# Side-chain replacements in a minibinder against a deaminase immunity protein

The target was the double-stranded DNA deaminase immunity protein of Burkholderia cenocepacia. Its site consisted of strands bearing aromatic, aliphatic and acidic side chains, together with adjoining loops.

Target sequence: MYADDFDGEIEIDEVDSLVEFLSRRPAFDANNFVLTFEESGFPQLNIFAKNDIAVVYYMDIGENFVSKGNSASGGTEKFYENKLGGEVDLSKDCVVSKEQMIEAAKQFFATKQRPEQLTWSEL

Starting minibinder, 94 residues: SRPYFRQMHRLSARIIEAFQEGKSKAEVVALVIEVAKQEIELLGKIADKIEELENGLADVDEDGDTAEELRAKAIAAANYYVEFNISLLKKLAQ

Here is the predicted structure of the unmutated complex.
């Protein structure tokens, strides 16, 4: 599986390597991961992570989803697209825990399909 | 050539984030156009690499792909991004 972050792309073939990779925070206590089995980059998981929170996207032709969290408050949370910044303000309604993100990524790694362990909003 | 593919699929992913950010239909259309222009430029850089391999400057690129293999990957990616971007424009028309 191709796995990309702020510092570049690696190939991951074991779940323990995936969990270790998803723990990396190279800048701003943050990262942006792209996980895919395909040369085109789709279907993909696209993950914004900061500290112990994340926002997870599943993206493919005609099948685009974002994680749905438990937050009832409005407002946004700041994430970063690259290690130079690239600030992205994402709805707090989409924020999940780091643990939820890791379990979703493990399911994507195992099945190549949209993880069922998250609640999703269709985009 | 793998870095160019990474840049292209990250650009297409930016369109999805714009839908979530509540941008207007016109703003999302402008973003799709801008993404498509940048993807075409990156495909042009891959085409330059294919030409270098065909002219005998090397047998394979930095990822171990021949000119034929790299061409096949570039065509598959280009077709995918066209379909992806069209599907998003159709969603905006709804």
């Amino acid at each position: 599986m191709y796995a990309d972050d702020f510092d570049g792309e690696i190939e991951i073939d074991e779940v323990d390597s995936l969990v270790e990779f998803l723990s990396r925070r190279p800048a701003f206590d943050a990262n942006n991961f792209v996980l895919t089995f395909e040369e085109s980059g789709f279907p993909q998981l696209n993950i914004f992570a900061k500290n112990d929170i994340a926002v997870v996207y599943y993206m493919d032709i005609g099948e685009n989803f974002v994680s749905k969290g438990n937050s009832a408050s409005g407002g946004t949370e700041k994430f970063y697209e690259n290690k130079l910044g690239g600030e992205v303000d994402l709805s707090k309604d989409c924020v999940v825990s780091k643990e939820q993100m890791i379990e979703a990524a493990k399911q994507f790694f195992a099945t190549k399909q949209r993880p069922e362990q998250l609640t999703w909003s269709e985009l | 050539s793998r870095p160019y593919f990474r840049q292209m699929h990250r650009l297409s992913a930016r369109i999805i984030e714009a839908f979530q950010e509540g941008k207007s239909k016109a703003e999302v259309v402008a973003l799709v156009i801008e993404v498509a222009k940048q993807e075409i430029e990156l495909l042009g850089k891959i085409a330059d690499k294919i030409e270098e391999l065909e002219n005998g400057l090397a047998d394979v690129d930095e990822d171990g792909d021949t000119a034929e293999e790299l061409r096949a990957k570039a065509i598959a990616a280009a077709n995918y991004y066209v379909e992806f971007n069209i599907s998003l424009l159709k969603k905006l028309a709804q």

The binder met this site through helices 1 and 3. Each candidate was built from the best design so far, called the reference, and compared with it. All structures and binding effects here were computed, and none was measured.

## R2S+H9R+F84L

Binder Arg2 formed salt bridges with target Glu9 and Glu39, His9 lay against the target's Ser40–Phe42 loop, and Phe84 contacted target Phe42, Asp60 and Ile61. The prediction classified this candidate as strongly affinity-reducing. No reliable pose emerged, so lost charge pairing and a poorer loop fit were only possible explanations.

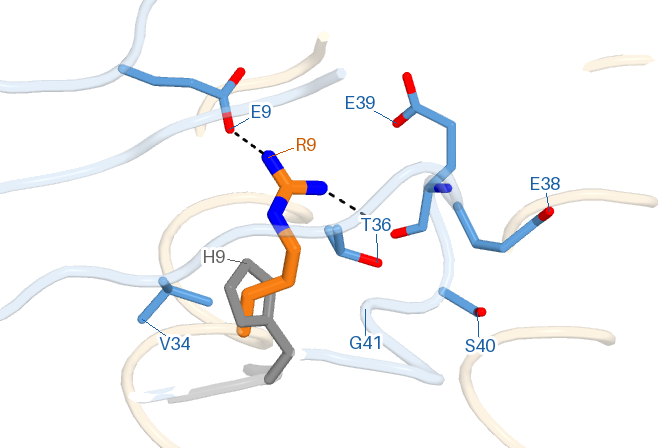
H9R, with the old side chain gray, the new one orange, and target residues including Val34, Glu39 and Ser40 blue. These views use one predicted model apiece and draw its polar contacts as dashes; the text follows the consensus of the predictions, so the two can differ.

## H9L+Y80F

Binder His9 touched target Val34 as well as the loop, while Tyr80 hydrogen-bonded to target Asp60 and the Ile61 backbone. When it came to this pair, predicted binding got far worse. Both replacements removed polar groups, but the uncertain placement left the cause unresolved.

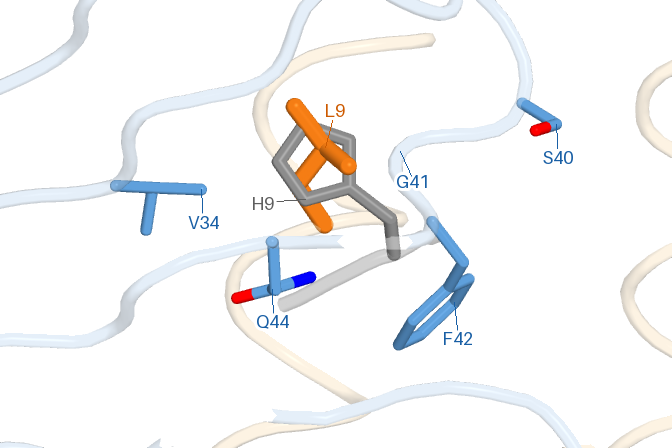
H9L beside target Val34, Ser40, Gly41 and Phe42.

## Y80V+S87L

Binder Tyr80 also rested against target Ser40 and Phe42, and Ser87 grazed target Ile61 and Gly62. These replacements yielded a binder expected to grip far less firmly than the reference. Its contacts could not be assigned, nor either replacement singled out.

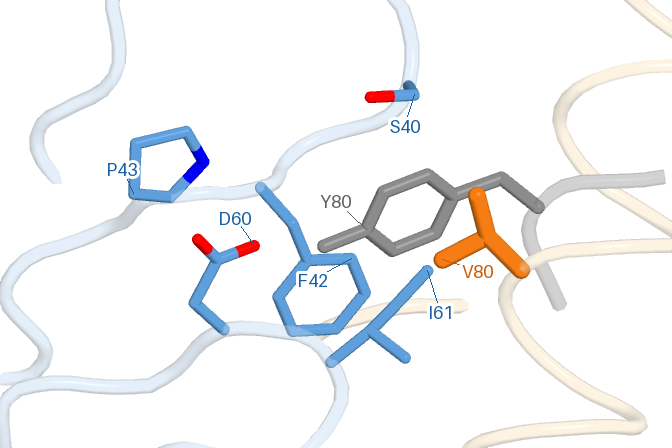
Y80V near target Ser40, Phe42, Asp60 and Ile61.

## F5R+R10L+Y80H

Binder Phe5 brushed target Glu39, Arg10 paired with target Asp4 and hydrogen-bonded to Asn32, and Tyr80 spanned two target loops. The computed classification was strongly affinity-reducing, without a dependable pose. Leucine could not supply arginine's polar bonds, which may have contributed.

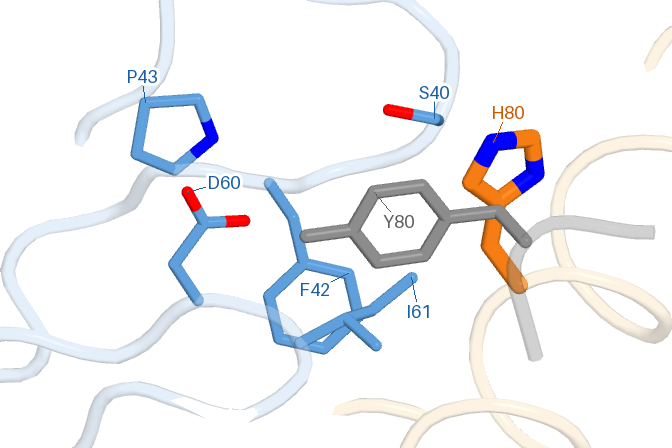
Y80H with target Ser40, Phe42, Asp60 and Ile61.

## R6H+E83I+F84R

Binder Arg6 formed a salt bridge with target Asp4, Glu83 skimmed target Ile61, and Phe84 covered target Phe42 and Ile61. For this combination, modelled binding became much worse. The geometry was uncertain, but weakening a charge pair and putting arginine against a hydrophobic patch were plausible costs.

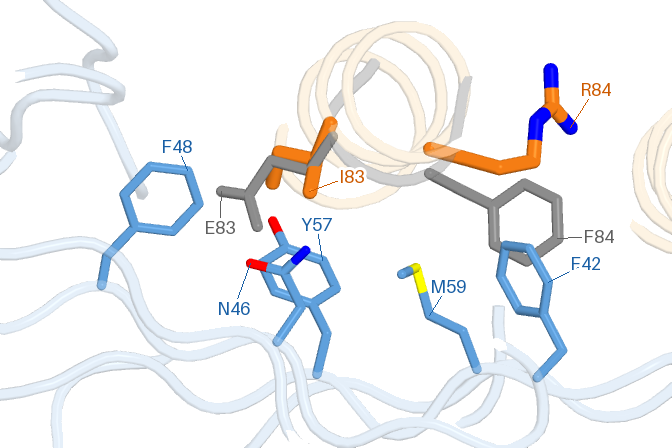
F84R+E83I near target Phe42, Phe48, Tyr57 and Met59, with the old binder laid onto the new pose.

## I16V+Q20A+Y80P

Binder Ile16 contacted target Tyr57, Met59 and Asn64, Gln20 hydrogen-bonded to that tyrosine, and Tyr80 to target Asp60. The resulting binder was predicted to hold far less firmly and could not be placed reliably. Proline, lacking a backbone amide hydrogen, may have disrupted helix 3.

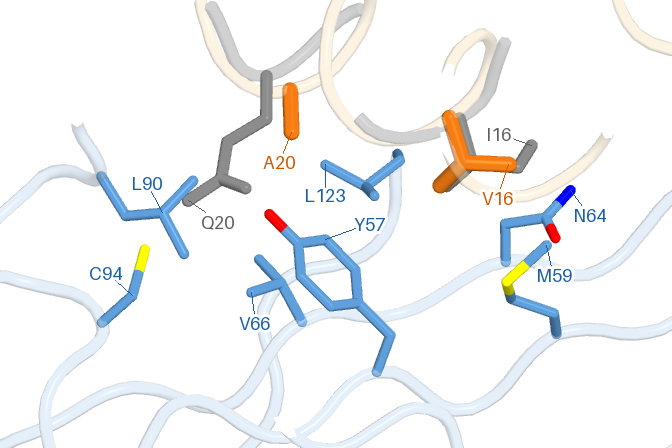
I16V+Q20A beside target Tyr57, Met59, Asn64 and Val66.

## I16Q+Y80V+K91W

Binder Ile16 sat against target Tyr57 and Met59, Tyr80 against target Phe42, and Lys91 hydrogen-bonded to the backbone of target Leu123. The candidate was classed as strongly affinity-reducing in the prediction, leaving the starting design as the reference. No trustworthy contacts were available, though polar glutamine may have suited the largely hydrophobic patch poorly.

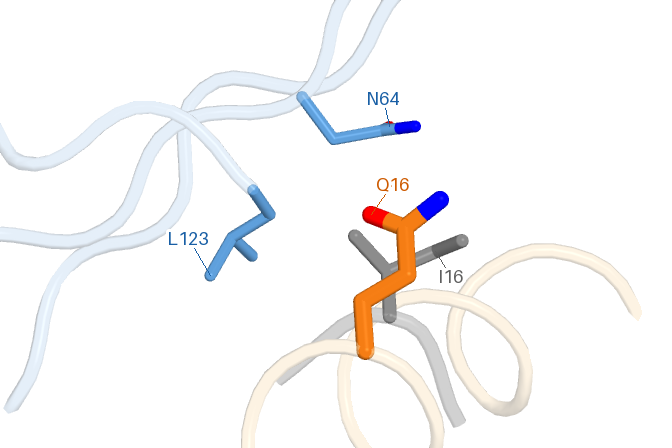
I16Q near target Asn64 and Leu123, with the old binder superimposed on the new pose.

## Q20S+E21Q+Y80A

Binder Gln20 contacted target Tyr57 and Val66, Glu21 scarcely reached target Val88 and Asp89, and Tyr80 bonded to target Asp60 and Ile61. With these replacements, predicted binding got far better, and this candidate became the reference.

Ser20 kept the hydrogen bond to target Tyr57 and touched Leu123. Gln21 hydrogen-bonded to the backbone of target Asp89 and leaned on Leu90. Ala80 gave up tyrosine's hydrogen bonds and made only glancing contact. Elsewhere, binder Phe5 settled against target Glu39 and Phe84 reached target Met59. Binder His9 took over from Arg2 in bonding to the backbone of target Glu39, while losing contact with target Ser40 and Phe42.

Removing a negative charge near an aspartate may have helped, and smaller side chains may have let the helices seat better. No replacement was isolated, but Tyr80 was evidently dispensable in this combination.

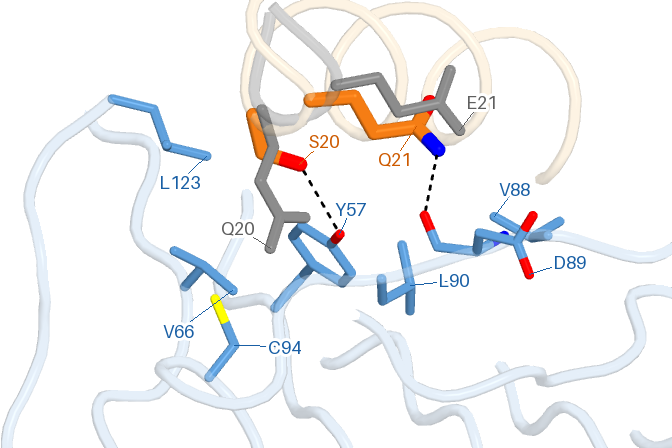
Q20S+E21Q with target Tyr57, Asp89, Leu90 and Leu123.

## S12Q+F19M+S20A

Binder Ser12 touched target Phe42, Phe19 touched target Leu123, and Ser20 hydrogen-bonded to target Tyr57. This set yielded a binder expected to grip about as firmly as the reference, and it was not carried forward.

Gln12 and Met19 kept the same partners. Ala20 lost the hydrogen bond but contacted target Tyr57, Val66 and Leu123, while binder Gln21 and Tyr81 lost bonds to the target backbone. Small gains and losses may have cancelled.

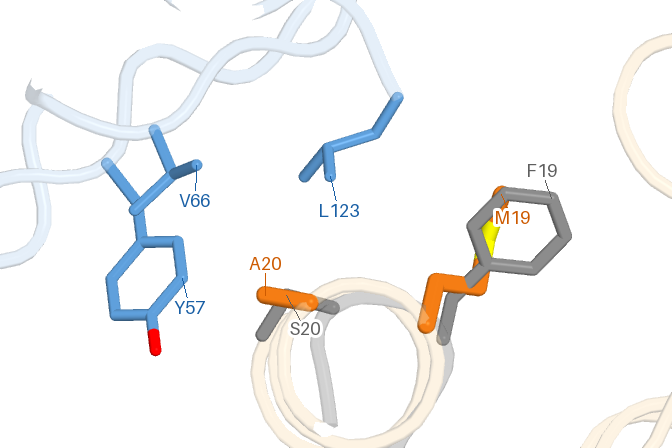
S20A+F19M beside target Tyr57, Val66 and Leu123.

## A13R+A80I+E83S

Binder Ala13 lay on target Met59, Ala80 grazed target Ser40, Phe42 and Ile61, and Glu83 contacted that isoleucine. The predicted classification was affinity-reducing.

Arg13 hydrogen-bonded to target Asn32 and Asn46 and paired with Glu81. Ile80 met the loops more fully, and Ser83 still touched target Ile61. However, binder Glu17 lost contact with target Phe48 and Tyr57. Accommodating more bulk and stripping water from arginine may have cost more than the new bonds returned.

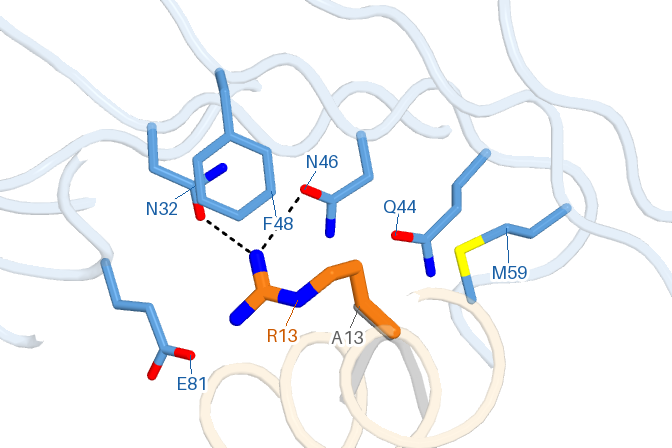
A13R among target Asn32, Asn46, Phe48, Met59 and Glu81.

## R2Y+S12Y+E83F

Binder Arg2 paired with target Glu9 and Glu39, Ser12 met target Phe42, and Glu83 met target Ile61. When it came to these aromatic replacements, computed binding got far worse. No pose was convincing, leaving lost salt bridges and crowding as possible causes.

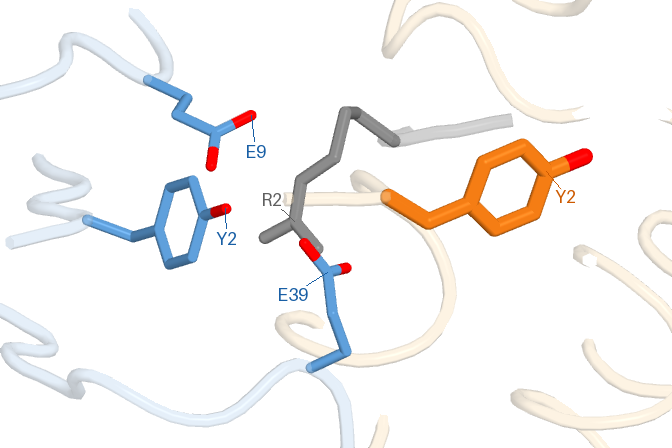
R2Y near target Tyr2, Glu9 and Glu39.

## H9A+S12V+Q21H

Binder His9 hydrogen-bonded to the backbone of target Glu39 and Gly41, Ser12 touched target Phe42, and Gln21 bonded to the backbone of target Asp89. The candidate was predicted to grip much less firmly than the reference. Its placement was unreliable, but alanine could not reproduce histidine's side-chain bonds, a plausible part of the loss.

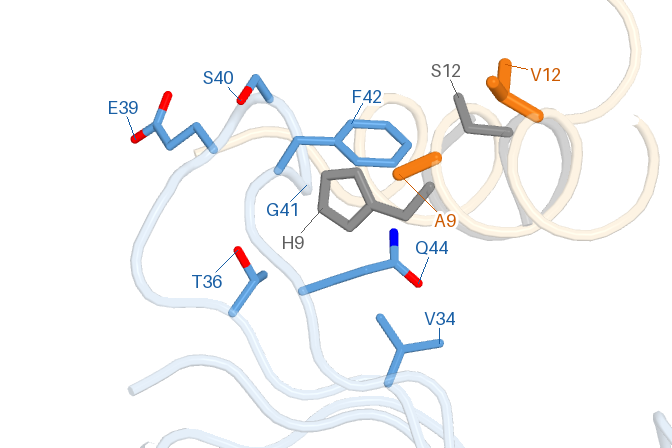
H9A+S12V beside target Glu39, Gly41 and Phe42.

## I16V+F19M+S87N

Binder Ile16 contacted target Tyr57, Met59 and Asn64, Phe19 rested on target Leu123, and Ser87 just reached target Gly62. The prediction classified the set as affinity-enhancing, and it became the reference.

Val16 and Met19 retained those partners, Asn87 met target Gly62 more fully, and binder Phe84 gained contact with target Asn64. A subtly closer fit was a reasonable inference. I16V and F19M had each appeared in candidates that were set aside, showing why a replacement should not be judged from one combination.

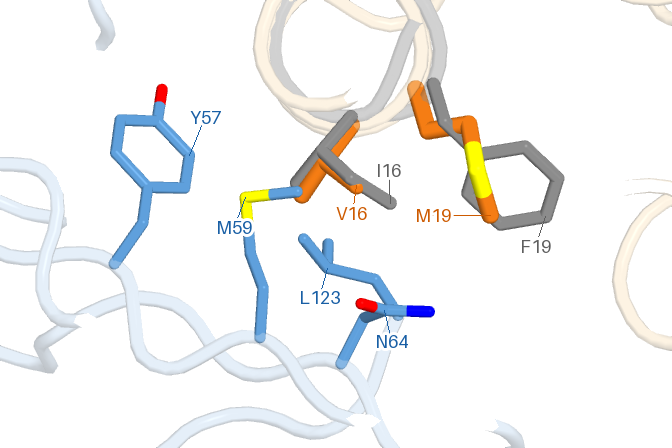
I16V+F19M with target Tyr57, Met59, Asn64 and Leu123.

## E17V+E83A

Binder Glu17 lay against target Phe48 and Tyr57, near the like charge of target Glu81, and binder Glu83 touched target Ile61. For this pair, predicted binding got slightly better, and both replacements were carried forward.

Val17 and Ala83 preserved the packing, while binder Arg14 gained a salt bridge to target Glu81. Valine probably suited the aromatic surface and relieved repulsion, though its share could not be separated from alanine's.

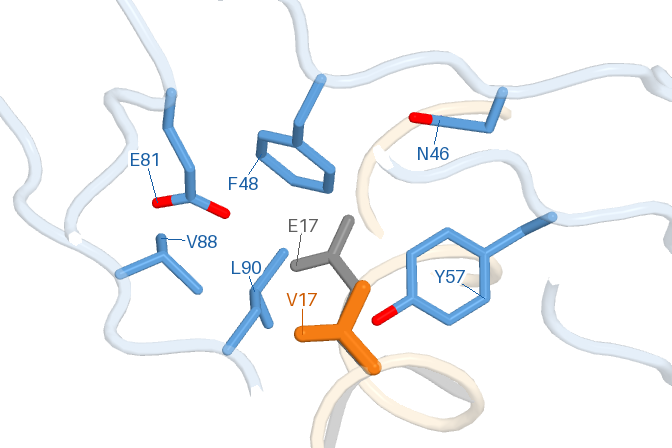
E17V near target Phe48, Tyr57 and Glu81.

## F5Y+Q21F+A77Y

Binder Phe5 contacted target Glu39, Gln21 engaged target Asp89 and Leu90, and Ala77 brushed target Ser40. These replacements yielded a binder expected to hold less firmly than the reference.

Tyr77 hydrogen-bonded to target Glu39, but Tyr5 only grazed that residue and binder Lys73 lost its salt bridge to it. Phe21 touched target Asp89 without the backbone bond, and binder Arg14 lost its pairing with target Glu81. These losses may have outweighed the new bonds, including those from binder Arg6 and Lys91 to the target backbone.

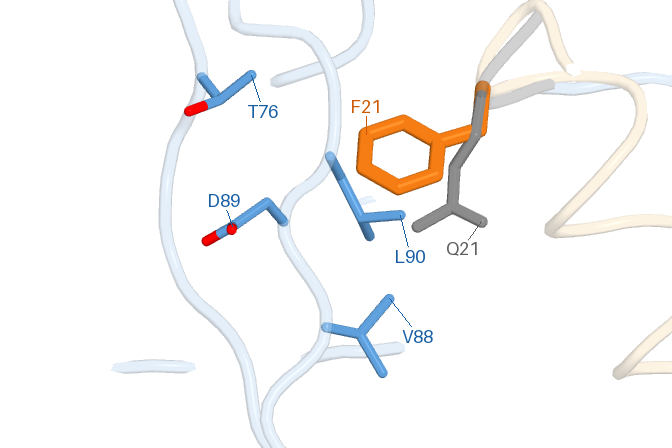
Q21F beside target Val88, Asp89 and Leu90.

## The final design

The best design overall carried I16V+E17V+F19M+Q20S+E21Q+Y80A+E83A+S87N. It was predicted to bind far better than the start, with a confidently modelled interface.

Final sequence: SRPYFRQMHRLSARIVVAMSQGKSKAEVVALVIEVAKQEIELLGKIADKIEELENGLADVDEDGDTAEELRAKAIAAANAYVAFNINLLKKLAQ

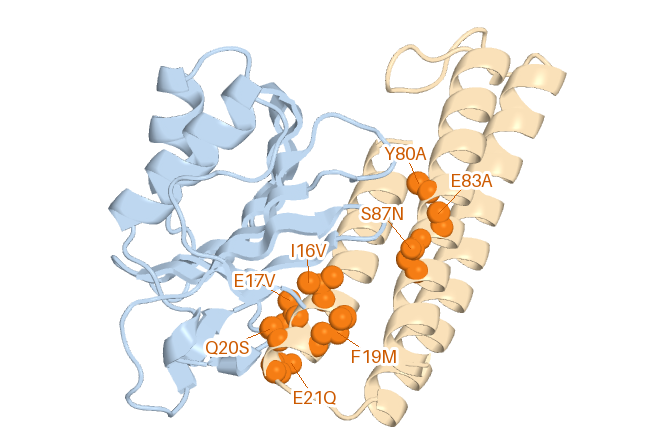
The whole final complex, with the target pale blue, the binder pale orange, and side chains that differ from the start as orange spheres.

## What this target wanted from a binder

The predictions favored positive charge facing the target's acidic residues. Binder Arg2 paired with target Glu9 and Glu39, Arg6 and Arg10 with target Asp4, Arg14 with target Glu81, Lys73 with target Glu39, and Lys91 with target Glu122.

Over target Phe48, Tyr57 and Met59, they favored compact nonpolar side chains: binder Ala13, Val16 and Val17. Binder Tyr81 and Phe84 supplied aromatic contact with target Phe42, alongside small alanines at binder positions 80 and 83. Binder His9 and Gln21 offered hydrogen bonds to the target backbone, while position 20 accommodated serine or alanine.

The predictions disfavored combinations that removed binder Arg2, Arg6, His9, Arg10 or Phe84, put proline in helix 3, or introduced bulky side chains at positions 13, 21 or 77. Because replacements always came in groups, these were tendencies rather than single-residue rules. Overall, they favored a compact fit that preserved the charge pairs over added contacts that displaced existing ones.